Target, the C-terminal domain of an alkyl sulfatase domain-containing protein from a Euryarchaeota archaeon: MEIGEELRRTIEKFVGEVNNNERVQKLIRKWSSVVNIWGRDIDEGYILEVQNGKVISVRKAASKDDATVKVIGDTATLIRMFNGKEKIAHLYLDGVIETYGSERDQIVLDAIARLLWS

Starting design, a 91-residue minibinder: MEKLNSFSEERRRFRELEKRFYKYMGQAADVMEDLTSDILEYLKKLDDDKNNPDDATDDIEDILELLELLAIILENMIEVAEEYFSFRRQQ

Computed backbone of the complex, before any changes:
Amino acid sequence: MEIGEELRRTIEKFVGEVNNNERVQKLIRKWSSVVNIWGRDIDEGYILEVQNGKVISVRKAASKDDATVKVIGDTATLIRMFNGKEKIAHLYLDGVIETYGSERDQIVLDAIARLLWS
Amino acid sequence: MEKLNSFSEERRRFRELEKRFYKYMGQAADVMEDLTSDILEYLKKLDDDKNNPDDATDDIEDILELLELLAIILENMIEVAEEYFSFRRQQ
Repeated sequence: MEIGEELRRTIEKFVGEVNNNERVQKLIRKWSSVVNIWGRDIDEGYILEVQNGKVISVRKAASKDDATVKVIGDTATLIRMFNGKEKIAHLYLDGVIETYGSERDQIVLDAIARLLWS
Repeated sequence: MEKLNSFSEERRRFRELEKRFYKYMGQAADVMEDLTSDILEYLKKLDDDKNNPDDATDDIEDILELLELLAIILENMIEVAEEYFSFRRQQ
């Protein structure tokens, strides 16, 4: 399987978990954002469009800068992270990934991961 | 030589833990500011004779969301403390 396709499938699985987890849905019910998950080693990424807590669209990103909220890293790392095998905050502080966007959006992303994979 | 390596590793771990703790403190401050604002607005609506009681339900849910975010931030800070003590025990 190509690693870019594995990233896409990982992100789609994550989206399903977000949209179907009752506790996550309560937490983020008023959260709207556009998040670019970008694999810098393959120059490919995916945009999550979130409206009132629901991820309503997943599309291929046009570029690294296709959204102001971004999670950027090597694709294999992103796959592990979005499968719950790595913590976003640890990867960010160690410089393994870069996260951009408002502090509130970054808190919400970390909180989602914590509720899904505690 | 081994003592120097252990000292350097401990210092690196302290710096990592300190950075994480500062980040979480900043997050907590941001959430606390919004929580304070939402609580004050909710209390103001309780005093207003013209408010629809159903409007207060959304305010309560907003407050509960902020409280859960704060609880998650506190759990992250607890994890930093636990990681520190776990590391020290391995010495």

The site was mostly helical. It combined hydrophobic target residues (L27, A89, Y92, L93, I107, A111, L115) with basic ones (R23, K26, R29, K30, K87, R104, R114) and acidic ones (D94, E103, D110). All structures and binding outcomes here were computed, and none was measured.

Each mutant was built on the best design so far, the incumbent, and compared with it. Substituted residues always belong to the binder, and the residues they touch belong to the target. The first incumbent was the starting design, which the model could not place reliably on the target.

The first mutant carried D62->E, in binder helix 2, where there were no dependable contacts to describe. It was less likely to bind, by the model. Its placement remained uncertain too, so the structure offered no explanation.

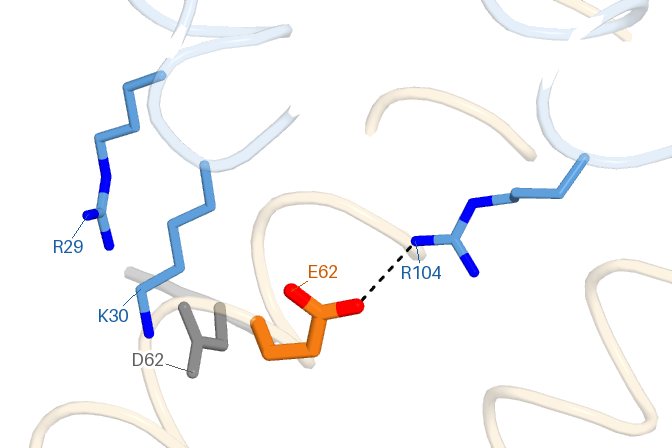
D62->E near target R29, K30 and R104, with the old side chain in gray, the new one in orange and target residues in blue. Here and below, any dashes link polar atoms that lie close in one sampled model; some don't hold up in repeat predictions, and the text doesn't count them.

E61->Q + L69->N changed two more helix 2 residues with no known partners. The pair was predicted to impair binding. The binder again found no settled position, leaving the cause unclear.

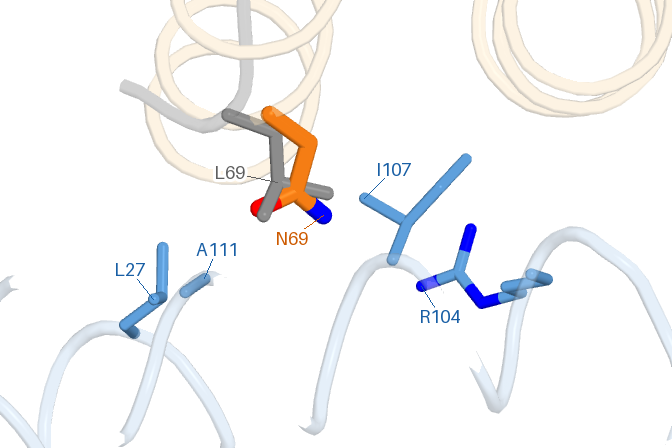
L69->N with target L27, R104, I107 and A111.

A28->H changed a small helix 1 residue, also without defined contacts. This mutant was far more likely to bind, by the model, and became the incumbent. The binder now had a defined position, with H28 resting against I107. The larger ring may have covered hydrophobic surface that alanine could not reach, although one contact hardly explains so large a change.

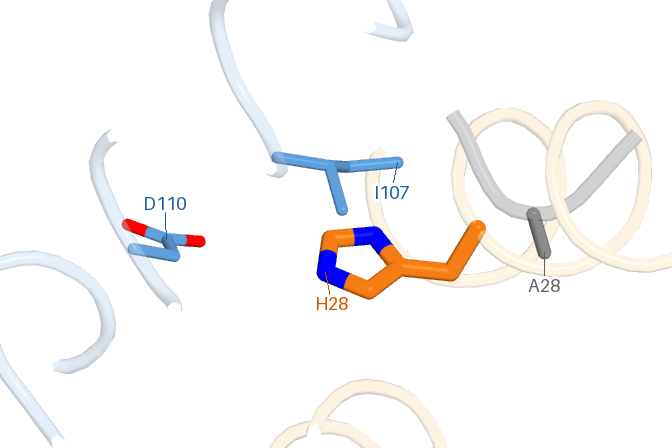
A28->H with target I107 and D110, the old binder overlaid on the new pose.

In L35->M + N76->W, L35 of helix 1 had only grazed R104, while N76 of helix 2 had hydrogen-bonded to R114. Predicted binding was severely impaired. M35 held no lasting contact. W76 lay against I88, D110, A113 and R114 and bonded to the D110 backbone, but the bond to R114 was gone. Contacts also shifted around binder residues 24, 80 and 83, suggesting that the bulky indole disturbed the fit, though neither substitution was tested alone.

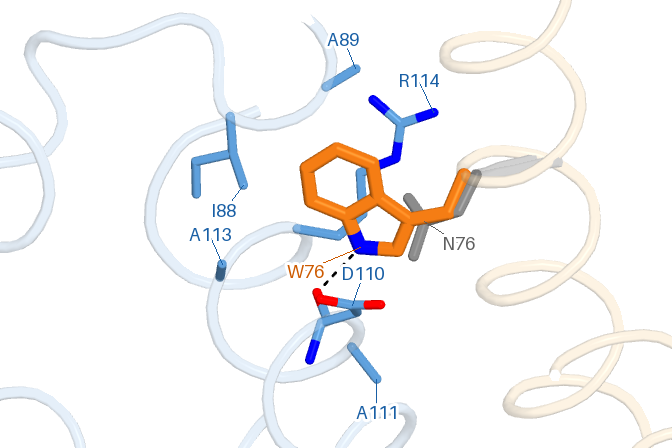
N76->W with target I88, D110, A113 and R114.

R11->D reversed the charge of a helix 1 residue that had no regular partner. The model saw essentially no change in binding, and the incumbent stayed. D11 was equally out of contact, probably too distant for its charge to matter.

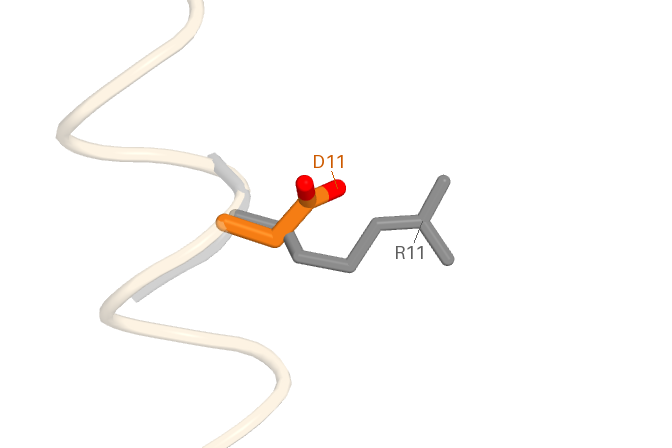
R11->D, with no target residue close enough to draw.

Y24->W + I72->L involved both helices. Y24 had leaned on A89 and Y92 and hydrogen-bonded to D110, while I72 had nestled among L27, A111, R114 and L115. The mutant was about as likely to bind, by the model, and was not kept. W24 lost the hydrogen bond, but both new residues retained their packing partners, as might be expected of similar side chains.

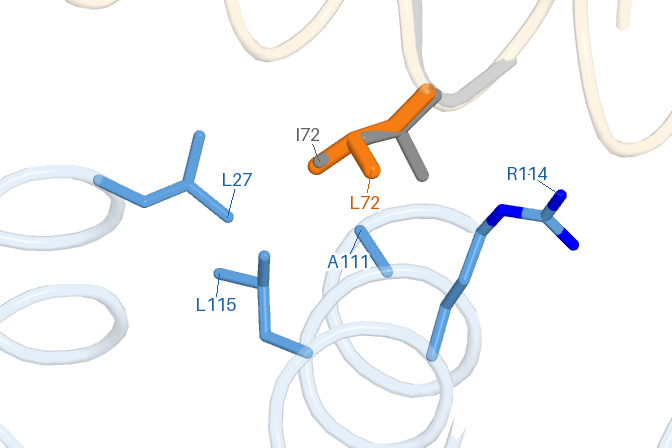
I72->L with target L27, A111, R114 and L115.

L17->R replaced a helix 1 leucine that lay against L93. Predicted binding stayed about level, so the incumbent remained. R17 still touched L93 and added a salt bridge to D94. Exposed salt bridges often gain little, because both charges are already well solvated by water.

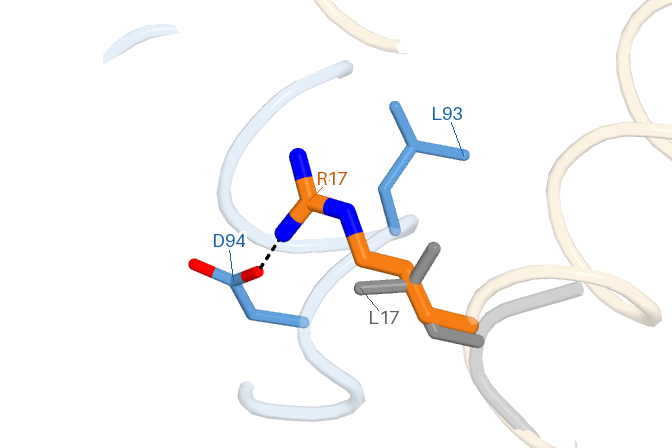
L17->R with target L93 and D94.

Y24->F removed just the hydroxyl that bonded to D110, leaving the ring that met A89 and Y92. It was predicted neither to improve nor to impair binding, and was set aside. F24 kept the ring contacts, while binder N76 picked up a bond to D110. The hydroxyl appeared dispensable.

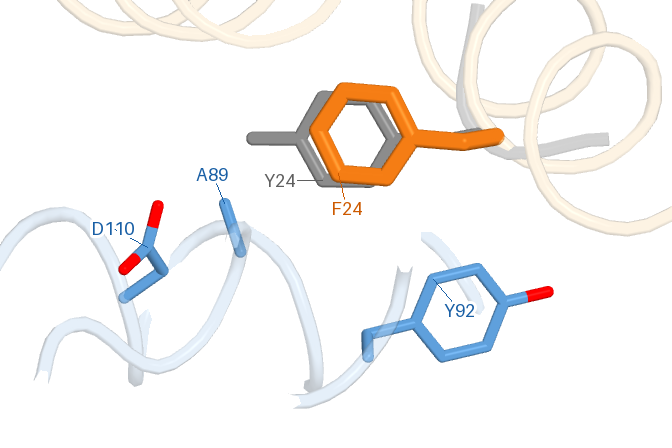
Y24->F with target A89, Y92 and D110.

In D62->E + I72->R, D62 had by now formed salt bridges with R29 and K30, and I72 had occupied the patch between L27 and L115. The model rated the mutant less likely to bind. E62 kept both bridges, whereas R72 lost L27 and brought its positive charge near R23. Repulsion in a largely hydrophobic spot was a plausible cause, but D62->E had also been unfavorable in the starting design and may have contributed.

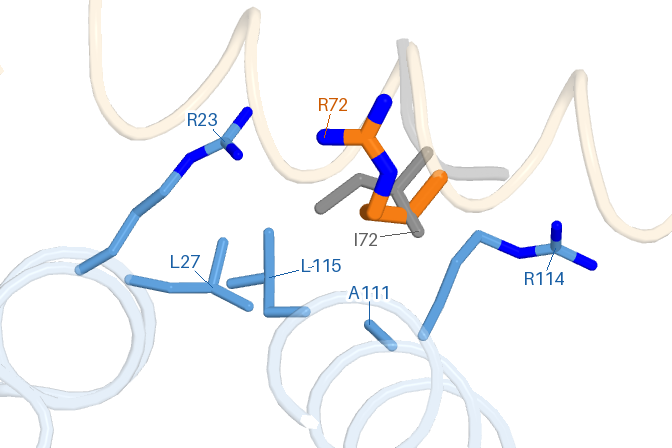
I72->R with target R23, L27, A111, R114 and L115.

E68->M + E83->W removed two acids from helix 2. E68 had paired with R23 and touched L27. E83 had hydrogen-bonded to H90 and rested on H90 and L93, close to the like-charged D94. Predicted binding hardly moved, and the incumbent stayed. M68 met R23, L27 and L115, while W83 covered H90, L93 and D94. Added packing and relief of repulsion may have balanced the lost polar bonds.

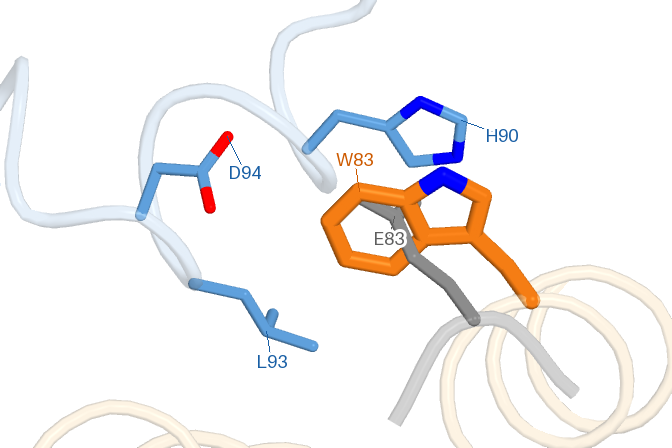
E83->W with target H90, L93 and D94.

D62->H took away the acid that bridged R29 and K30. The mutant was about equally likely to bind, by the model, and was not adopted. H62 simply lay against K30, while binder D58 paired with R29, perhaps compensating.

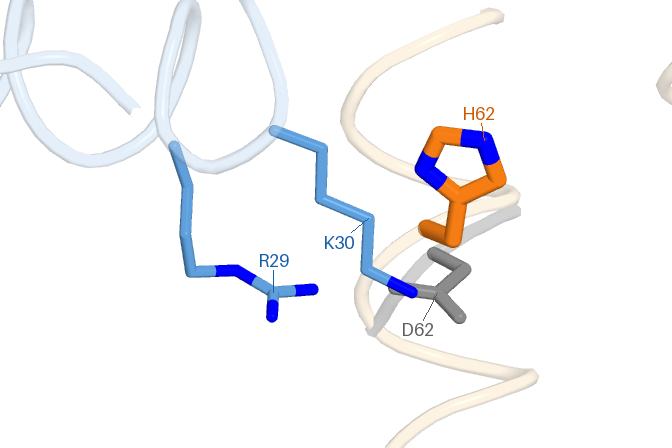
D62->H with target R29 and K30.

In R20->V + E75->R, R20 of helix 1 had hydrogen-bonded to the backbone of Y92, L93 and D94 and touched Y92 and G95. E75 of helix 2 had formed a salt bridge with R114. Together the substitutions were predicted to impair binding. V20 touched Y92 and L93, but its side chain could make no hydrogen bonds. R75 faced R114 with a like charge, and the bridge from binder E79 to K87 disappeared. Either substitution could have been responsible.

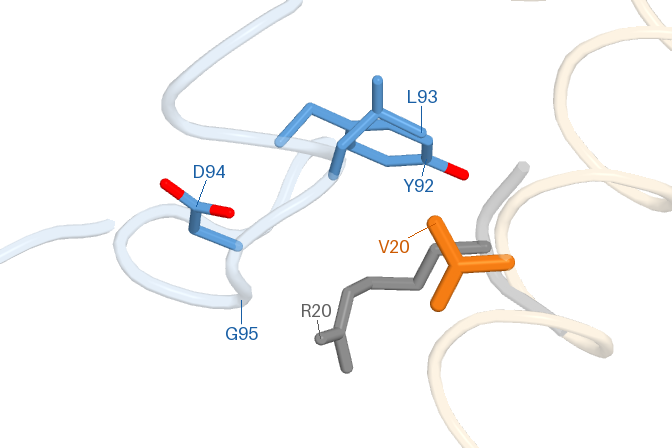
R20->V with target Y92, L93, D94 and G95.

D62->N swapped the acid paired with R29 and K30 for its neutral amide. This left predicted binding much the same, and the incumbent held. N62 made only a hydrogen bond to R29. As with histidine, the result suggested that this position did not need a charge.

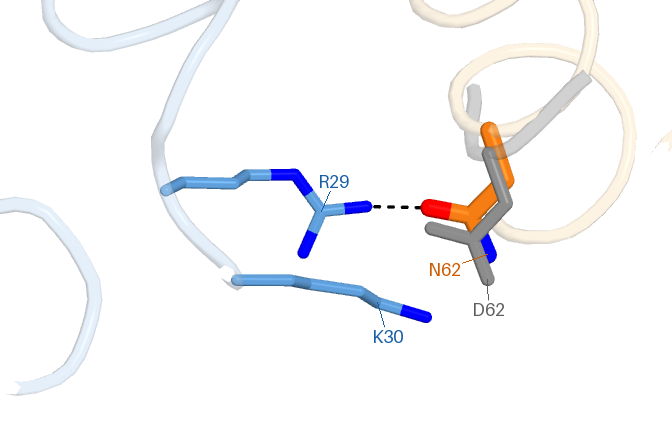
D62->N with target R29 and K30.

Q27->E + I73->F altered a helix 1 residue resting on E103 and a helix 2 residue resting on I107. By the model, binding became less likely. E27 put a negative charge beside E103, and F73 spread onto A111 as well as I107. Repulsion was the more obvious explanation, though crowding by the ring could not be excluded.

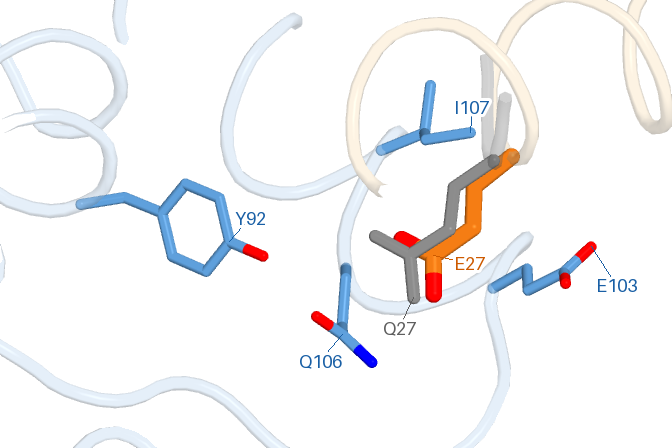
Q27->E with target Y92, E103, Q106 and I107.

R20->N shortened the residue that bonded to the backbone from Y92 to D94. The model predicted no appreciable change in binding, and the substitution was dropped. N20 still bonded to the backbone of Y92 and L93 and packed against both. Hydrogen bonding thus seemed more relevant here than charge or length.

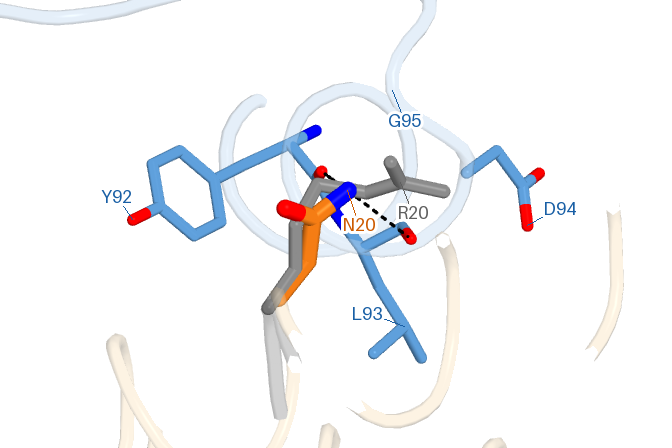
R20->N with target Y92, L93, D94 and G95.

E65->A + E79->D trimmed two acids in helix 2. E65 had formed a salt bridge with R29, and E79 had bridged K87 and R114. The pair was predicted to improve binding and gave the new incumbent. A65 only brushed K26 and L27, and D79 kept just the bridge to R114. Meanwhile, binder D58 paired with R29 and K30, and binder D62 packed against K30. Shorter side chains may have let the helix sit more comfortably, but their separate effects were unknown.

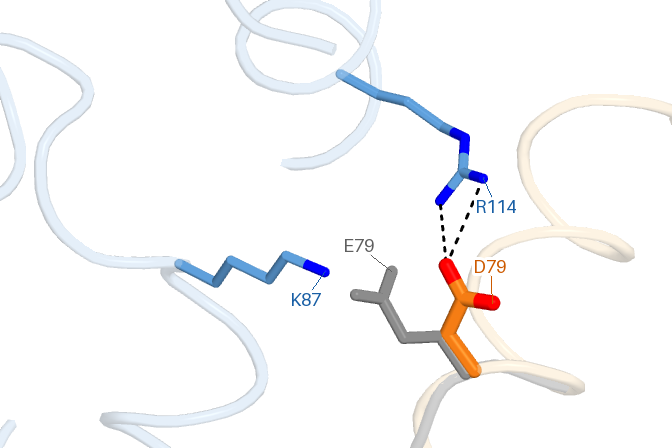
E79->D with target K87 and R114.

In Y24->R + E83->F, Y24 had touched A89, Y92 and D110, while E83 had met H90 and L93 near the negative D94. This mutant was more likely to bind, by the model, and took over as incumbent. R24 packed against Y92 and I107, hydrogen-bonded to T99 and Q106, and formed a salt bridge with D110. F83 covered H90, L93 and D94 without a charge clash, although binder D58 lost its bridges. Arginine's long stem and polar tip seemed to suit this mixed surface. Still, the credit could not be divided, and the similar W83 had brought no gain alongside M68.

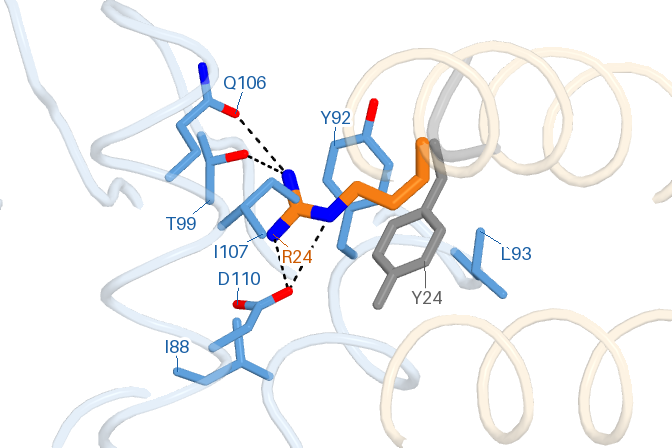
Y24->R with target Y92, T99, Q106, I107 and D110.

R20->K + R24->I changed two helix 1 arginines. R20 had bonded to the backbone of Y92 and L93, and R24 had linked T99, Q106 and D110. The substitutions were predicted to impair binding greatly, and the incumbent stayed. K20 merely packed against Y92 and L93, and I24 against A89 and Y92. Both sets of polar bonds were lost, as was the bond from binder N76 to the D110 backbone. Since phenylalanine had been tolerated at 24 earlier, the damage may have come from position 20, from the shape of isoleucine, or from losing both anchors together.

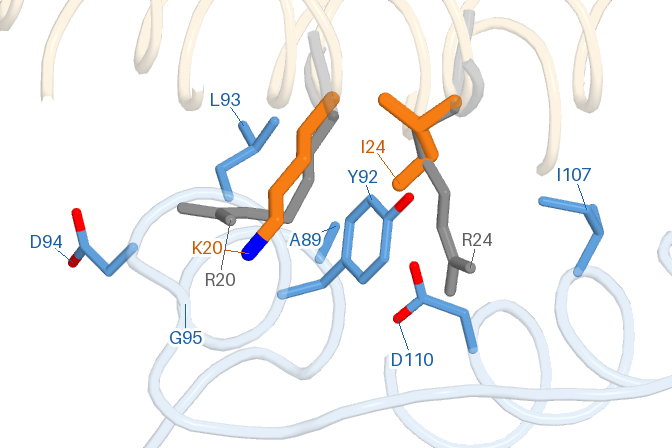
R20->K + R24->I with target A89, Y92, L93, I107 and D110.

The best design overall carried A28->H + E65->A + E79->D + Y24->R + E83->F. It had a confidently modelled interface and was far more likely to bind than the starting design, by the model.

Its sequence: MEKLNSFSEERRRFRELEKRFYKRMGQHADVMEDLTSDILEYLKKLDDDKNNPDDATDDIEDILALLELLAIILENMIDVAEFYFSFRRQQ

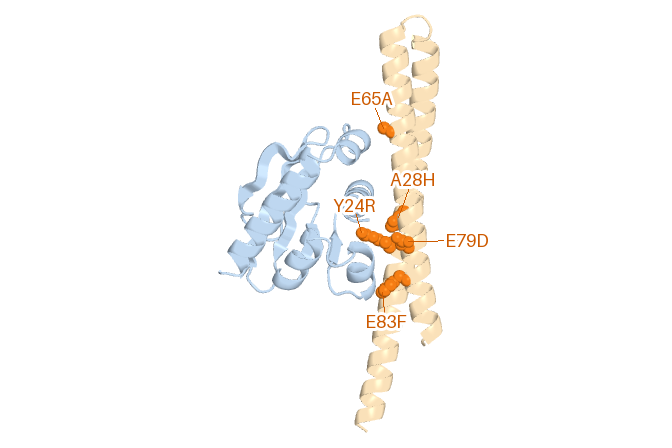
The whole final complex, with the target in pale blue, the binder in pale orange and side chains that differ from the start as orange spheres.

For this target, the predictions favored histidine at binder position 28 against target I107, the only substitution that helped on its own. They also favored a hydrogen-bond donor at 20, arginine or asparagine, that reached the backbone of target Y92 and L93. The best design combined arginine at 24, facing target T99, Q106 and D110, with phenylalanine at 83 over target H90 and L93, and it had the shorter alanine and aspartate at 65 and 79. Position 72 suited an aliphatic side chain beside target A111 and L115, while binder E75, N76 and D79 supplied polar partners for target R114. Positions 11 and 17 tolerated the changes tried, and 62 accepted histidine or asparagine, though mutants with glutamate there fared worse.

The warnings otherwise came from paired substitutions and were less certain. The predictions argued against an acid at 27 beside target E103, arginine at 72 or 75 near the target's own arginines, a bulky ring at 76, and removing the polar bonds of 20 and 24 together.